Target, a HIT domain-containing protein from Pseudomonas: MINGVWMESTDALNATMKKFGAPDTVIRDYRYWAVLLRPQQVTLGSLVLIAKEQVTAFAELSPAAFAELKAVTVDIESTLKTIFNYDKLNYLMLMMVDPDVHFHVIPRYKSPRTWADREFSDSAWPGPPQLNSSIEFQEVDNINLRDELMRCWPC

Starting design, a 64-residue minibinder: DEMKKTIEVMKEQLKEAGEKSDTDSKDFKFLVRSVKELEDNPDLPPGSFFIKVKQFQRMLKKLQ

Computed backbone of the complex, before any changes:
């Protein structure tokens, strides 16, 4: 639809966003943040929350980015709670390999959940999440998960 | 400008989809919200506009 004119717009994506599959994985785009479906699902509903500002330290973000973060986390938490009824939500800012400011957002489950007629467990509960582990998903499962999050996302 | 032209195309596609689809569905409501978001945010950066248009087109295709 807007191929030739807008192909350059991906230049606004930082390296971390591209590594996690933006624009295709984007669930919601904000002025200072983007919420992506994490391509490798650590637990059901795993996201990546990435700052758009090109800084490499959390404190270097603008005051406006911090102000927007409040609304972004409200949207994340309400959406994930509604769909998956998680027990805990982990925000992990590591930035060891990918230097742009970002969080892994990992829902945690004390007991199994059913989604798309499959059962999912958080075998690491109550320990820390295992970021090197992922749910066995096909590409279509990730697409369906992204699309459900997208259409359920507030505003 | 080109963004307004694109939004008008999206509105026509939405109208056509509404004639053929369940307008109470979450998928259709997403299309409605997407057009409204673009109309309400004329200062949207081109990258953000592009992302929303791509999301709209993917969901529209799914309704077909």
């Amino acid at each position: 639809m807007i191929n030739g004119v807008w192909m350059e717009s991906t230049d606004a994506l930082n390296a971390t966003m591209k590594k996690f599959g933006a624009p295709d994985t984007v669930i919601r785009d904000y002025r200072y943040w983007a919420v992506l479906l994490r391509p490798q699902q650590v637990t059901l509903g795993s996201l990546v929350l990435i700052a758009k500002e090109q800084v490499t330290a959390f404190a270097e973000l603008s005051p406006a980015a911090f102000a927007e973060l409040k609304a972004v986390t409200v949207d994340i938490e309400s959406t994930l709670k509604t769909i998956f009824n998680y027990d805990k939500l982990n925000y992990l800012m590591l930035m060891m390999v990918d230097p742009d400011v970002h969080f892994h957002v990992i829902p945690r489950y004390k007991s199994p959940r059913t989604w798309a007629d499959r059962e999912f467990s958080d075998s690491a509960w109550p320990g820390p999440p295992q970021l090197n582990s992922s749910i066995e998903f096909q590409e279509v499962d990730n697409i369906n998960l992204r699309d459900e999050l997208m259409r359920c996302w507030p505003c | 400008d080109e963004m307004k032209k694109t939004i008008e195309v999206m509105k026509e596609q939405l109208k056509e989809a509404g004639e053929k689809s369940d307008t109470d569905s979450k998928d259709f409501k997403f299309l409605v919200r997407s057009v409204k978001e673009l109309e309400d945010n004329p200062d949207l950066p081109p990258g953000s506009f592009f992302i929303k248009v791509k999301q709209f087109q993917r969901m529209l295709k799914k309704l077909q």

The site combined a largely hydrophobic stretch near the target's N-terminus (I2, V5, W6, M7, L13) with P23 and V26, the charged D24, D29 and K52, and a helix bearing R146, M150 and R151. The binder initially met it mainly through helix 3, where F49 and F50 lay against target W6, I51 touched target V26, and S48 hydrogen-bonded to target D29 and K52. All structures and binding outcomes here were computed, not measured.

Step 1 made T6I, R33L and K62D, for which the computed result was weaker binding. T6 had touched target I2, R33 had hydrogen-bonded to the backbone of target R151, and K62 had sat near that arginine's like charge. The variant could not be placed reliably, so the cause stayed unclear, and the starting sequence remained the working design.

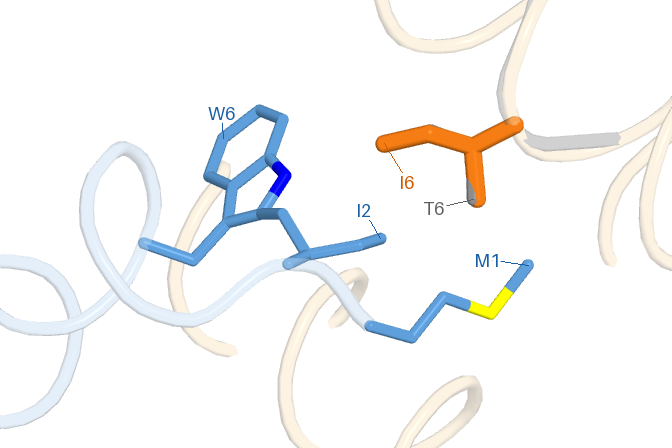
T6I, laid onto the earlier pose near target M1, I2 and W6, with the old side chain gray, the new one orange and target residues blue. Only one of the repeated predictions is pictured each time, with dashes for its possible hydrogen bonds; a bond that most other predictions lack is treated as absent in the text.

Following M10G, E37R and F49D in step 2, the binder was predicted to bind far less tightly, and no dependable pose emerged. Of the three original residues, only F49 had made a steady contact, with target W6. Aspartate is a poor partner for an indole ring, and glycine could also have loosened helix 1. None was kept.

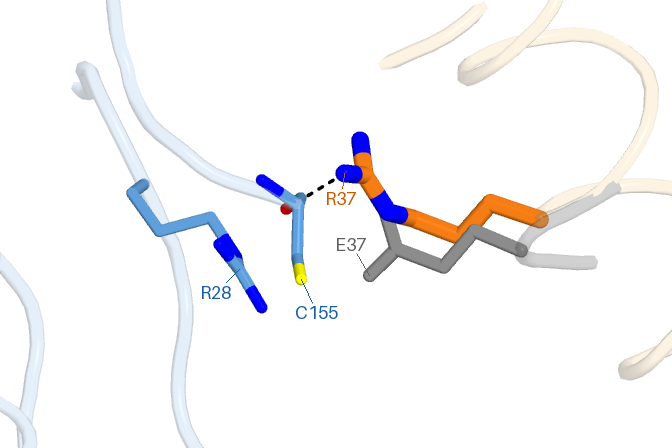
E37R, with target R28 and C155.

With K54Y in step 3, predicted binding improved. The lysine on helix 3 had only grazed target D24, whereas the tyrosine lay against target M7, P23 and D24 and hydrogen-bonded to D24. Its ring probably covered nonpolar surface while still offering the aspartate a polar partner. The pose shifted, bringing I51 onto target L13, taking T6 and V53 off target I2, and breaking R33's bond to target R151. K54Y entered the working design.

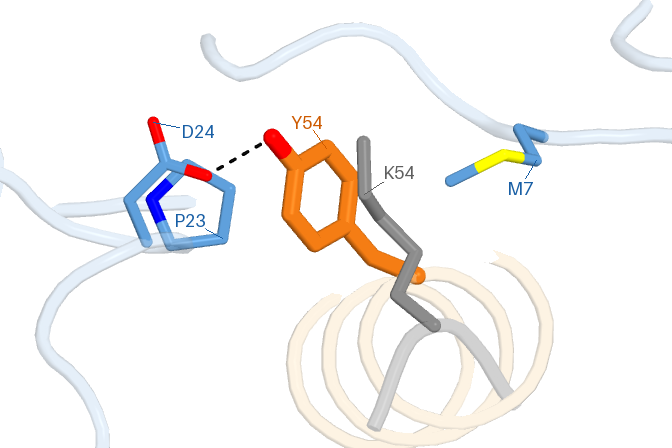
K54Y, with target M7, P23 and D24.

Introducing D24N and S34A into the binder in step 4 gave no real shift in modelled binding. Neither position, one in a loop and one on helix 2, engaged the target steadily before or after, and the pair was set aside.

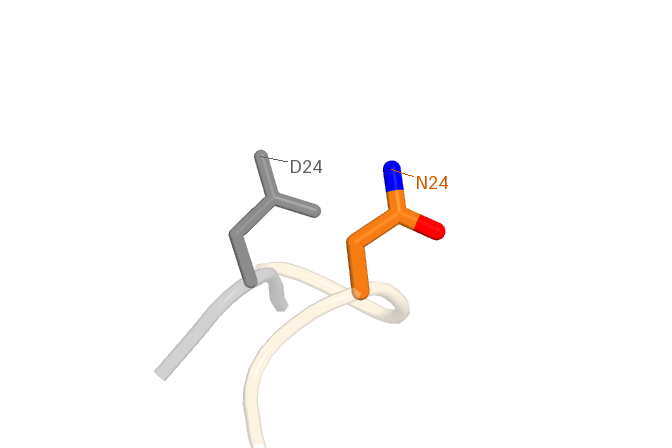
Binder D24N, with no target residue near enough to draw.

Predicted affinity after R33P, step 5, was reduced. The arginine's contact with target C155 vanished, and binder R58 switched its salt bridge from target D24 to D147. Proline lacks the backbone NH that a helix uses, so it may also have distorted helix 2. R33 stayed.

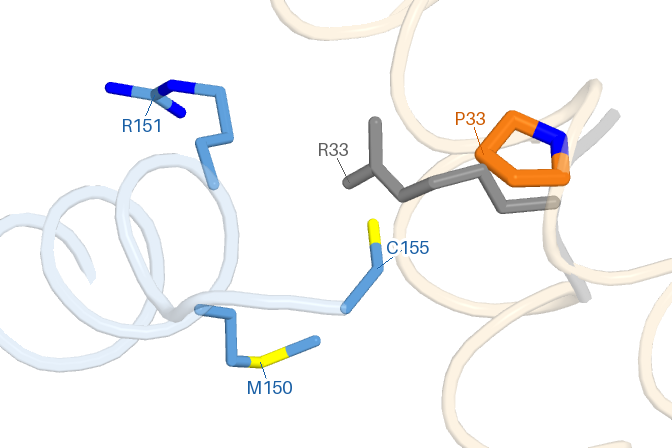
R33P, with target M150, R151 and C155.

For E12K and F50Y in step 6, the computed result was tighter binding. Position 12 had no steady contact in either form. Y50 kept the phenylalanine's contacts with target M7, T10, L13 and P23 and added S9, although F49 came off target W6. A hydroxyl plausibly suited the polar edge of this patch, but the mutations were not separated, and both were carried forward.

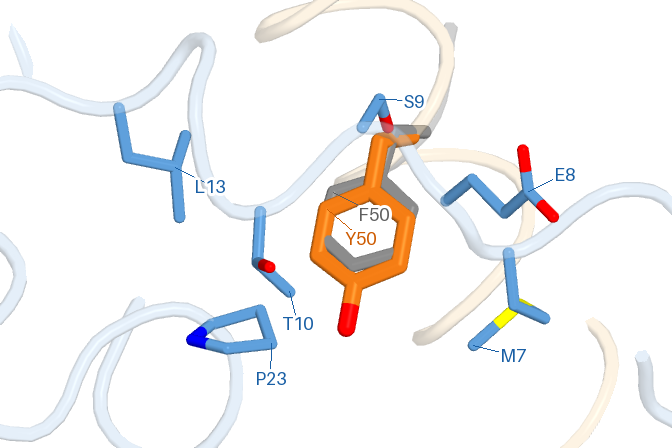
F50Y, with target M7, E8, S9, T10, L13 and P23.

Following E2K and K62R in step 7, the binder was expected to bind about as tightly as the working design. K2 reached target W6. R62 formed a salt bridge with target D147 but exchanged one like-charged neighbour, target R151, for another, R146, which may have offset the gain. The pair was not adopted.

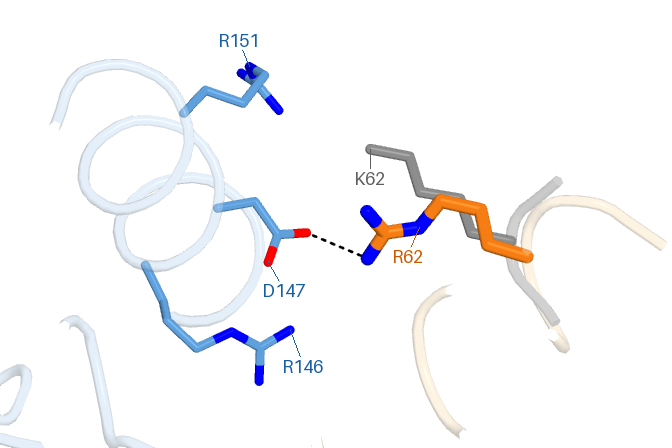
K62R, with target R146, D147 and R151.

As for E2K with M3R in step 8, predicted binding improved. Both helix 1 positions went from no steady contact to lying against target W6, whose ring suits long cationic side chains. T6 gained a hydrogen bond to that tryptophan's backbone, F49 returned to it, and P46 met target E8. Since E2K had brought no net gain in step 7, M3R or the combination seemed the likelier cause. Both were kept.

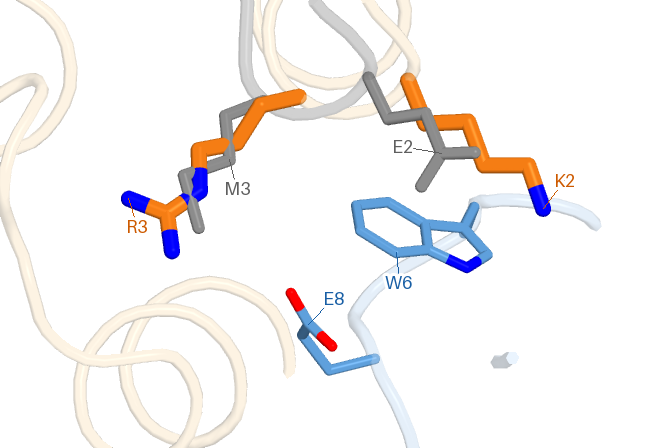
M3R and E2K, with target W6 and E8.

Introducing V9I, Y50R and I51L in step 9 brought a decline in modelled binding. R50 only brushed a patch that the tyrosine had covered broadly, L51 traded target L13 for W6, and position 9 lost a faint touch on target V5. The binder shifted, with helix 2 gaining contacts around target R151 as helix 1 lost them at target V5 and W6. The variant was dropped.

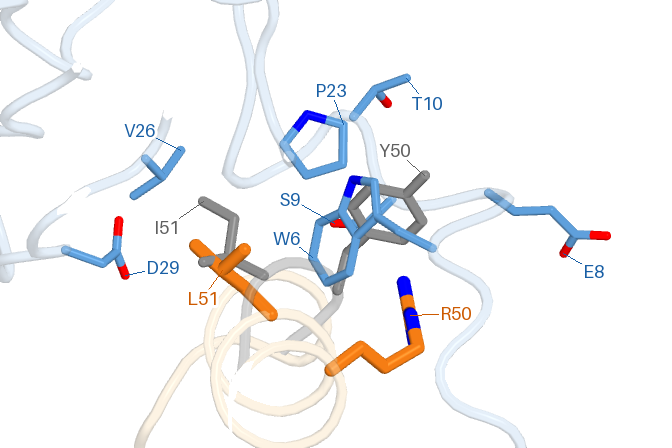
Y50R and I51L, with target W6, E8, S9, T10, P23, V26 and D29.

Predicted affinity after the binder mutations D24N, P45L and K52T, step 10, was improved, and all three joined the working design. L45, in the loop before helix 3, came lightly against target R31 and K52, while N24 and T52 made no steady contact. So small a change in contacts did not explain the gain.

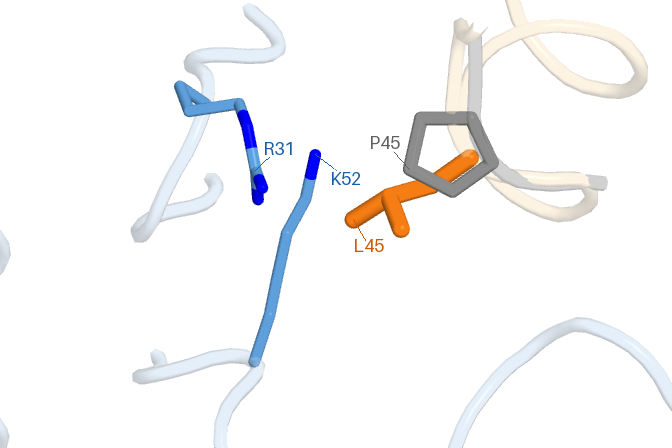
P45L, with target R31 and K52.

For Y54K in step 11, the computed result was far weaker binding, with no trustworthy pose. The reversion removed a ring that by then touched target I2, M7, P23 and D24, along with its hydrogen bond to D24. A positive charge near that aspartate was apparently no substitute for aromatic packing, and Y54 was retained.

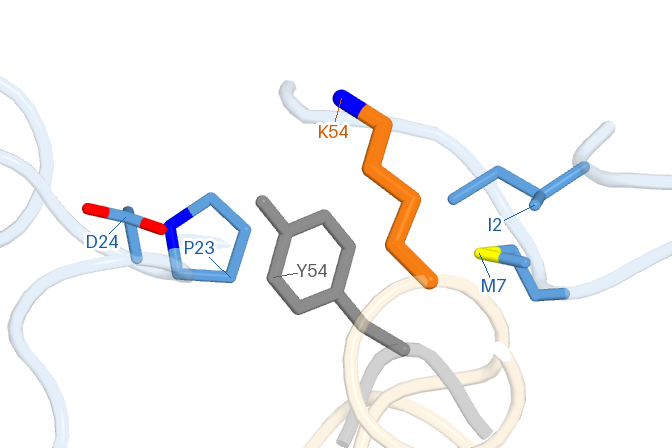
Y54K, laid onto the earlier pose, with target I2, M7, P23 and D24.

Following F30Y and Y50R in step 12, the binder was predicted to bind far less tightly. Y30 rested on target M150 as F30 had. R50 kept most of the tyrosine's neighbours and hydrogen-bonded to the backbone of target M7 and E8, but lost target P23, while K62 approached the like charge of target R151. The new bonds may not have repaid the loss of the ring, though F30Y could have contributed. Neither was kept.

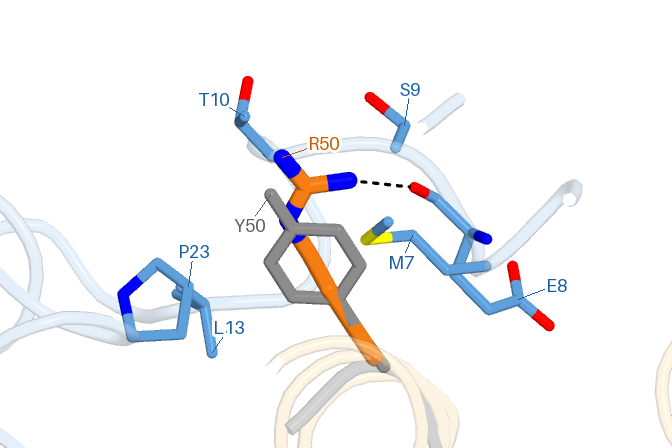
Y50R, with target M7, E8, S9, T10, L13 and P23.

With T6H and R58N in step 13, predicted binding suffered badly, and the variant, which had no reliable placement, was discarded. T6 had fitted against target V5 and bonded to the backbone of target W6, where histidine may have been too bulky. R58 had held target D24 through a salt bridge and a backbone hydrogen bond, which a short, neutral asparagine was unlikely to reproduce.

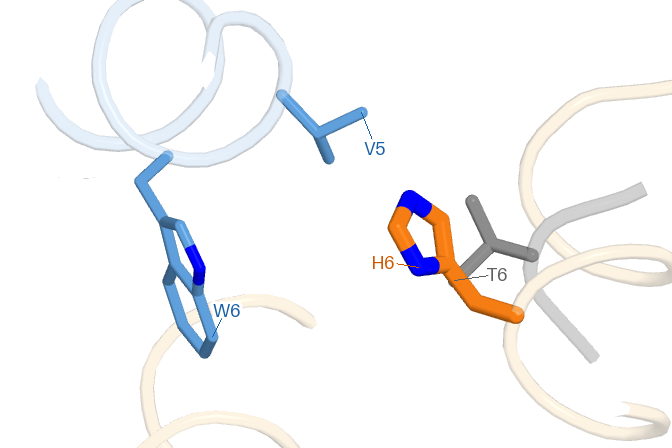
T6H, with target V5 and W6.

Introducing R33I, F49L and I51M in step 14 produced a steep decline in modelled binding and left the pose uncertain. R33 had touched target C155, F49 target W6 and M7, and I51 target L13, V26 and D29. All the replacements were hydrophobic, which suggested that nonpolar character alone was not enough, and none was adopted.

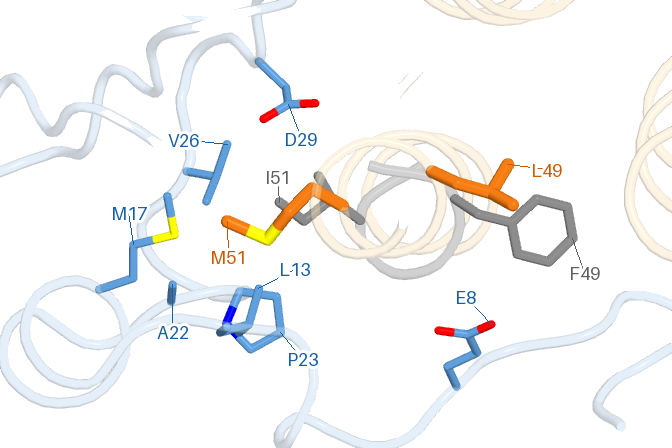
I51M and F49L, with target E8, L13, M17, A22, P23, V26 and D29.

Predicted affinity after T6I and Y50F, step 15, was reduced. I6 lost the threonine's hold on target V5 and W6, and F50 gave up target M7 and E8 while picking up W6. K2 and R3 also left target W6, and P46 left target E8. Each mutation removed a hydroxyl, and either loss could have unsettled the contacts along this target loop. The working design stood.

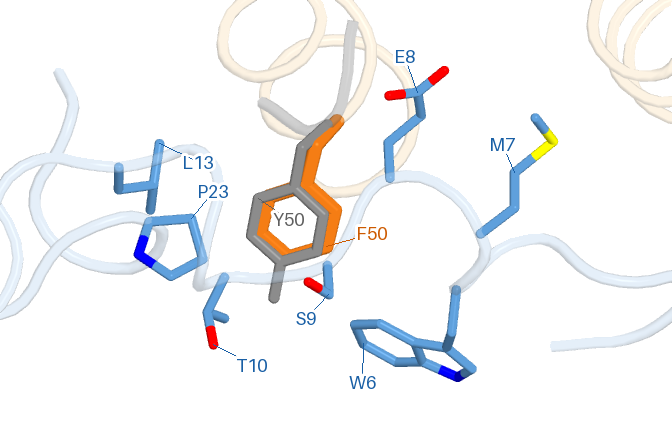
Y50F, with target W6, M7, E8, S9, T10, L13 and P23.

For Y50F, Y54K and K62R in step 16, the computed result was much weaker binding, without a credible pose. Both tyrosines had touched target M7 and P23, whereas K62 had no steady partner. Y54K alone had caused a large loss, so it probably sufficed here. The set was rejected.

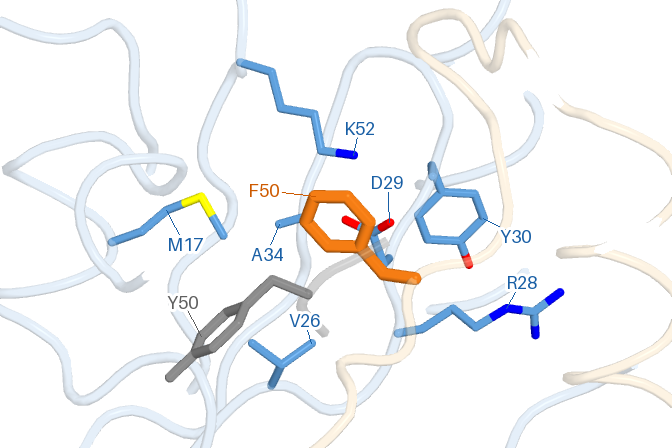
Y50F, laid onto the earlier pose, with target M17, V26, R28, D29, Y30, A34 and K52.

Following S48T, V53Y and Y54R in step 17, the binder was expected to bind far less tightly and could not be positioned with confidence. S48 had bonded to target D29 and K52, and V53 had sat against target M7. Replacing Y54 with another cation was a plausible cause, as was added bulk at the other two positions. Nothing was carried forward.

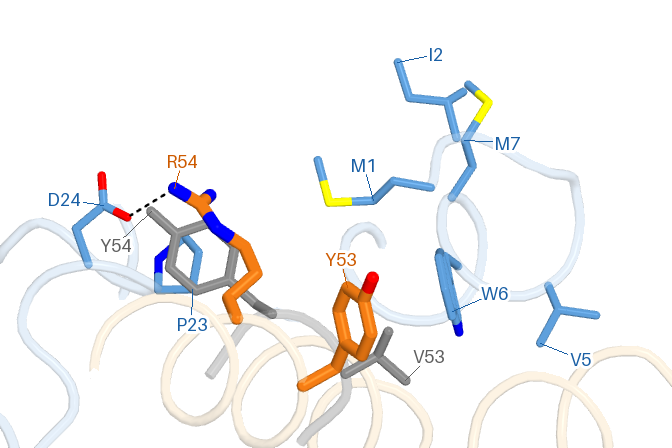
Y54R and V53Y, with target M1, I2, V5, W6, M7, P23 and D24.

As for K2E and S48T in step 18, predicted binding suffered heavily. E2 still touched target W6, and T48 kept the bonds to target D29 and K52 while pressing against D29. However, R3 and F49 lost target W6, F49 replaced P46 at target E8, and K62 neared target R151. A negative charge near the tryptophan or crowding by the extra methyl might have driven this rearrangement. Both mutations were dropped.

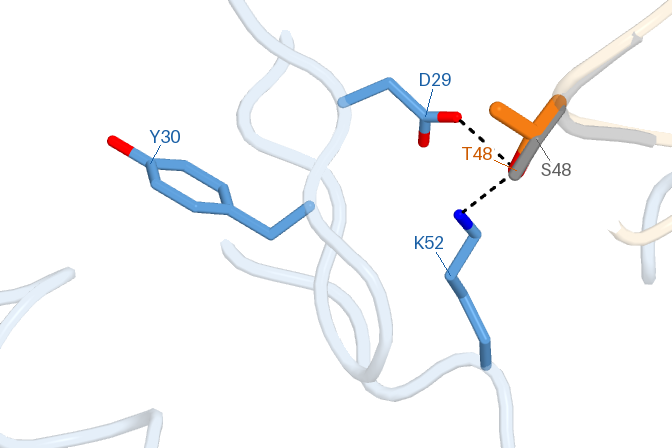
S48T, with target D29, Y30 and K52.

Introducing F30G, F49K and Y50R in step 19 gave a large decline in modelled binding and no dependable pose. The variant, which was not kept, removed aromatic rings from target M150, from target W6 and M7, and from the patch around target L13 and P23. Glycine and flexible cations were unlikely to replace that packing.

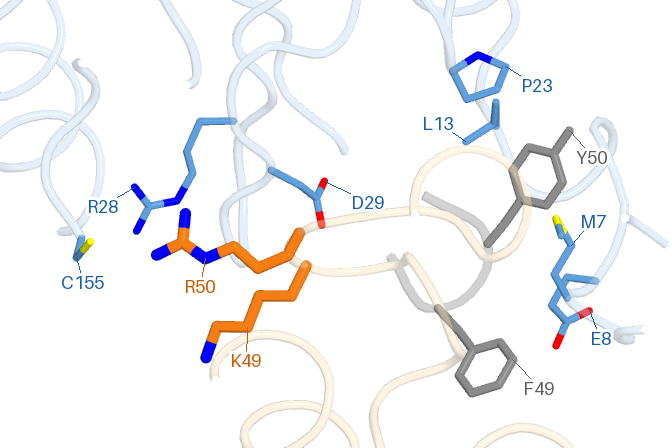
Y50R and F49K, laid onto the earlier pose, with target M7, E8, L13, P23, R28, D29 and C155.

The best design overall was the working design from step 10, which carried E2K, M3R, E12K, D24N, P45L, F50Y, K52T and K54Y and was predicted to bind far better than the start, with a confidently modelled interface: DKRKKTIEVMKKQLKEAGEKSDTNSKDFKFLVRSVKELEDNPDLLPGSFYITVYQFQRMLKKLQ

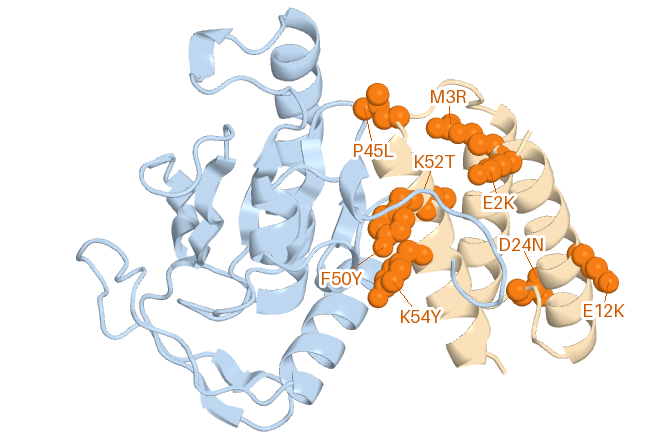
The final complex, with the target pale blue, the binder pale orange and side chains that differ from the start as orange spheres.

The predictions favored an aromatic face on helix 3. The clearest preference, tested alone in both directions, was for tyrosine over lysine at binder position 54, covering target M7 and P23 and hydrogen-bonding to target D24. Evidence from combined mutations supported Y50 along the target's M7 to L13 stretch, F49 on target W6 and M7, and I51 on target L13 and V26. Around that core, the favored design had a small S48 bonding to target D29 and K52, R58 pairing with target D24, and F30 on target M150. On helix 1, it placed cationic K2 and R3 against target W6, with R3 also bridging to target E8, and a compact, polar T6 at the target's backbone.

The predictions disfavored proline at position 33 in helix 2 and every variant that put a charged residue at 49, 50 or 54. Even conservative mutations at 48 to 51 appeared in variants with weaker predicted binding, so side-chain shape there seemed worth preserving, although none of those mutations was tested alone.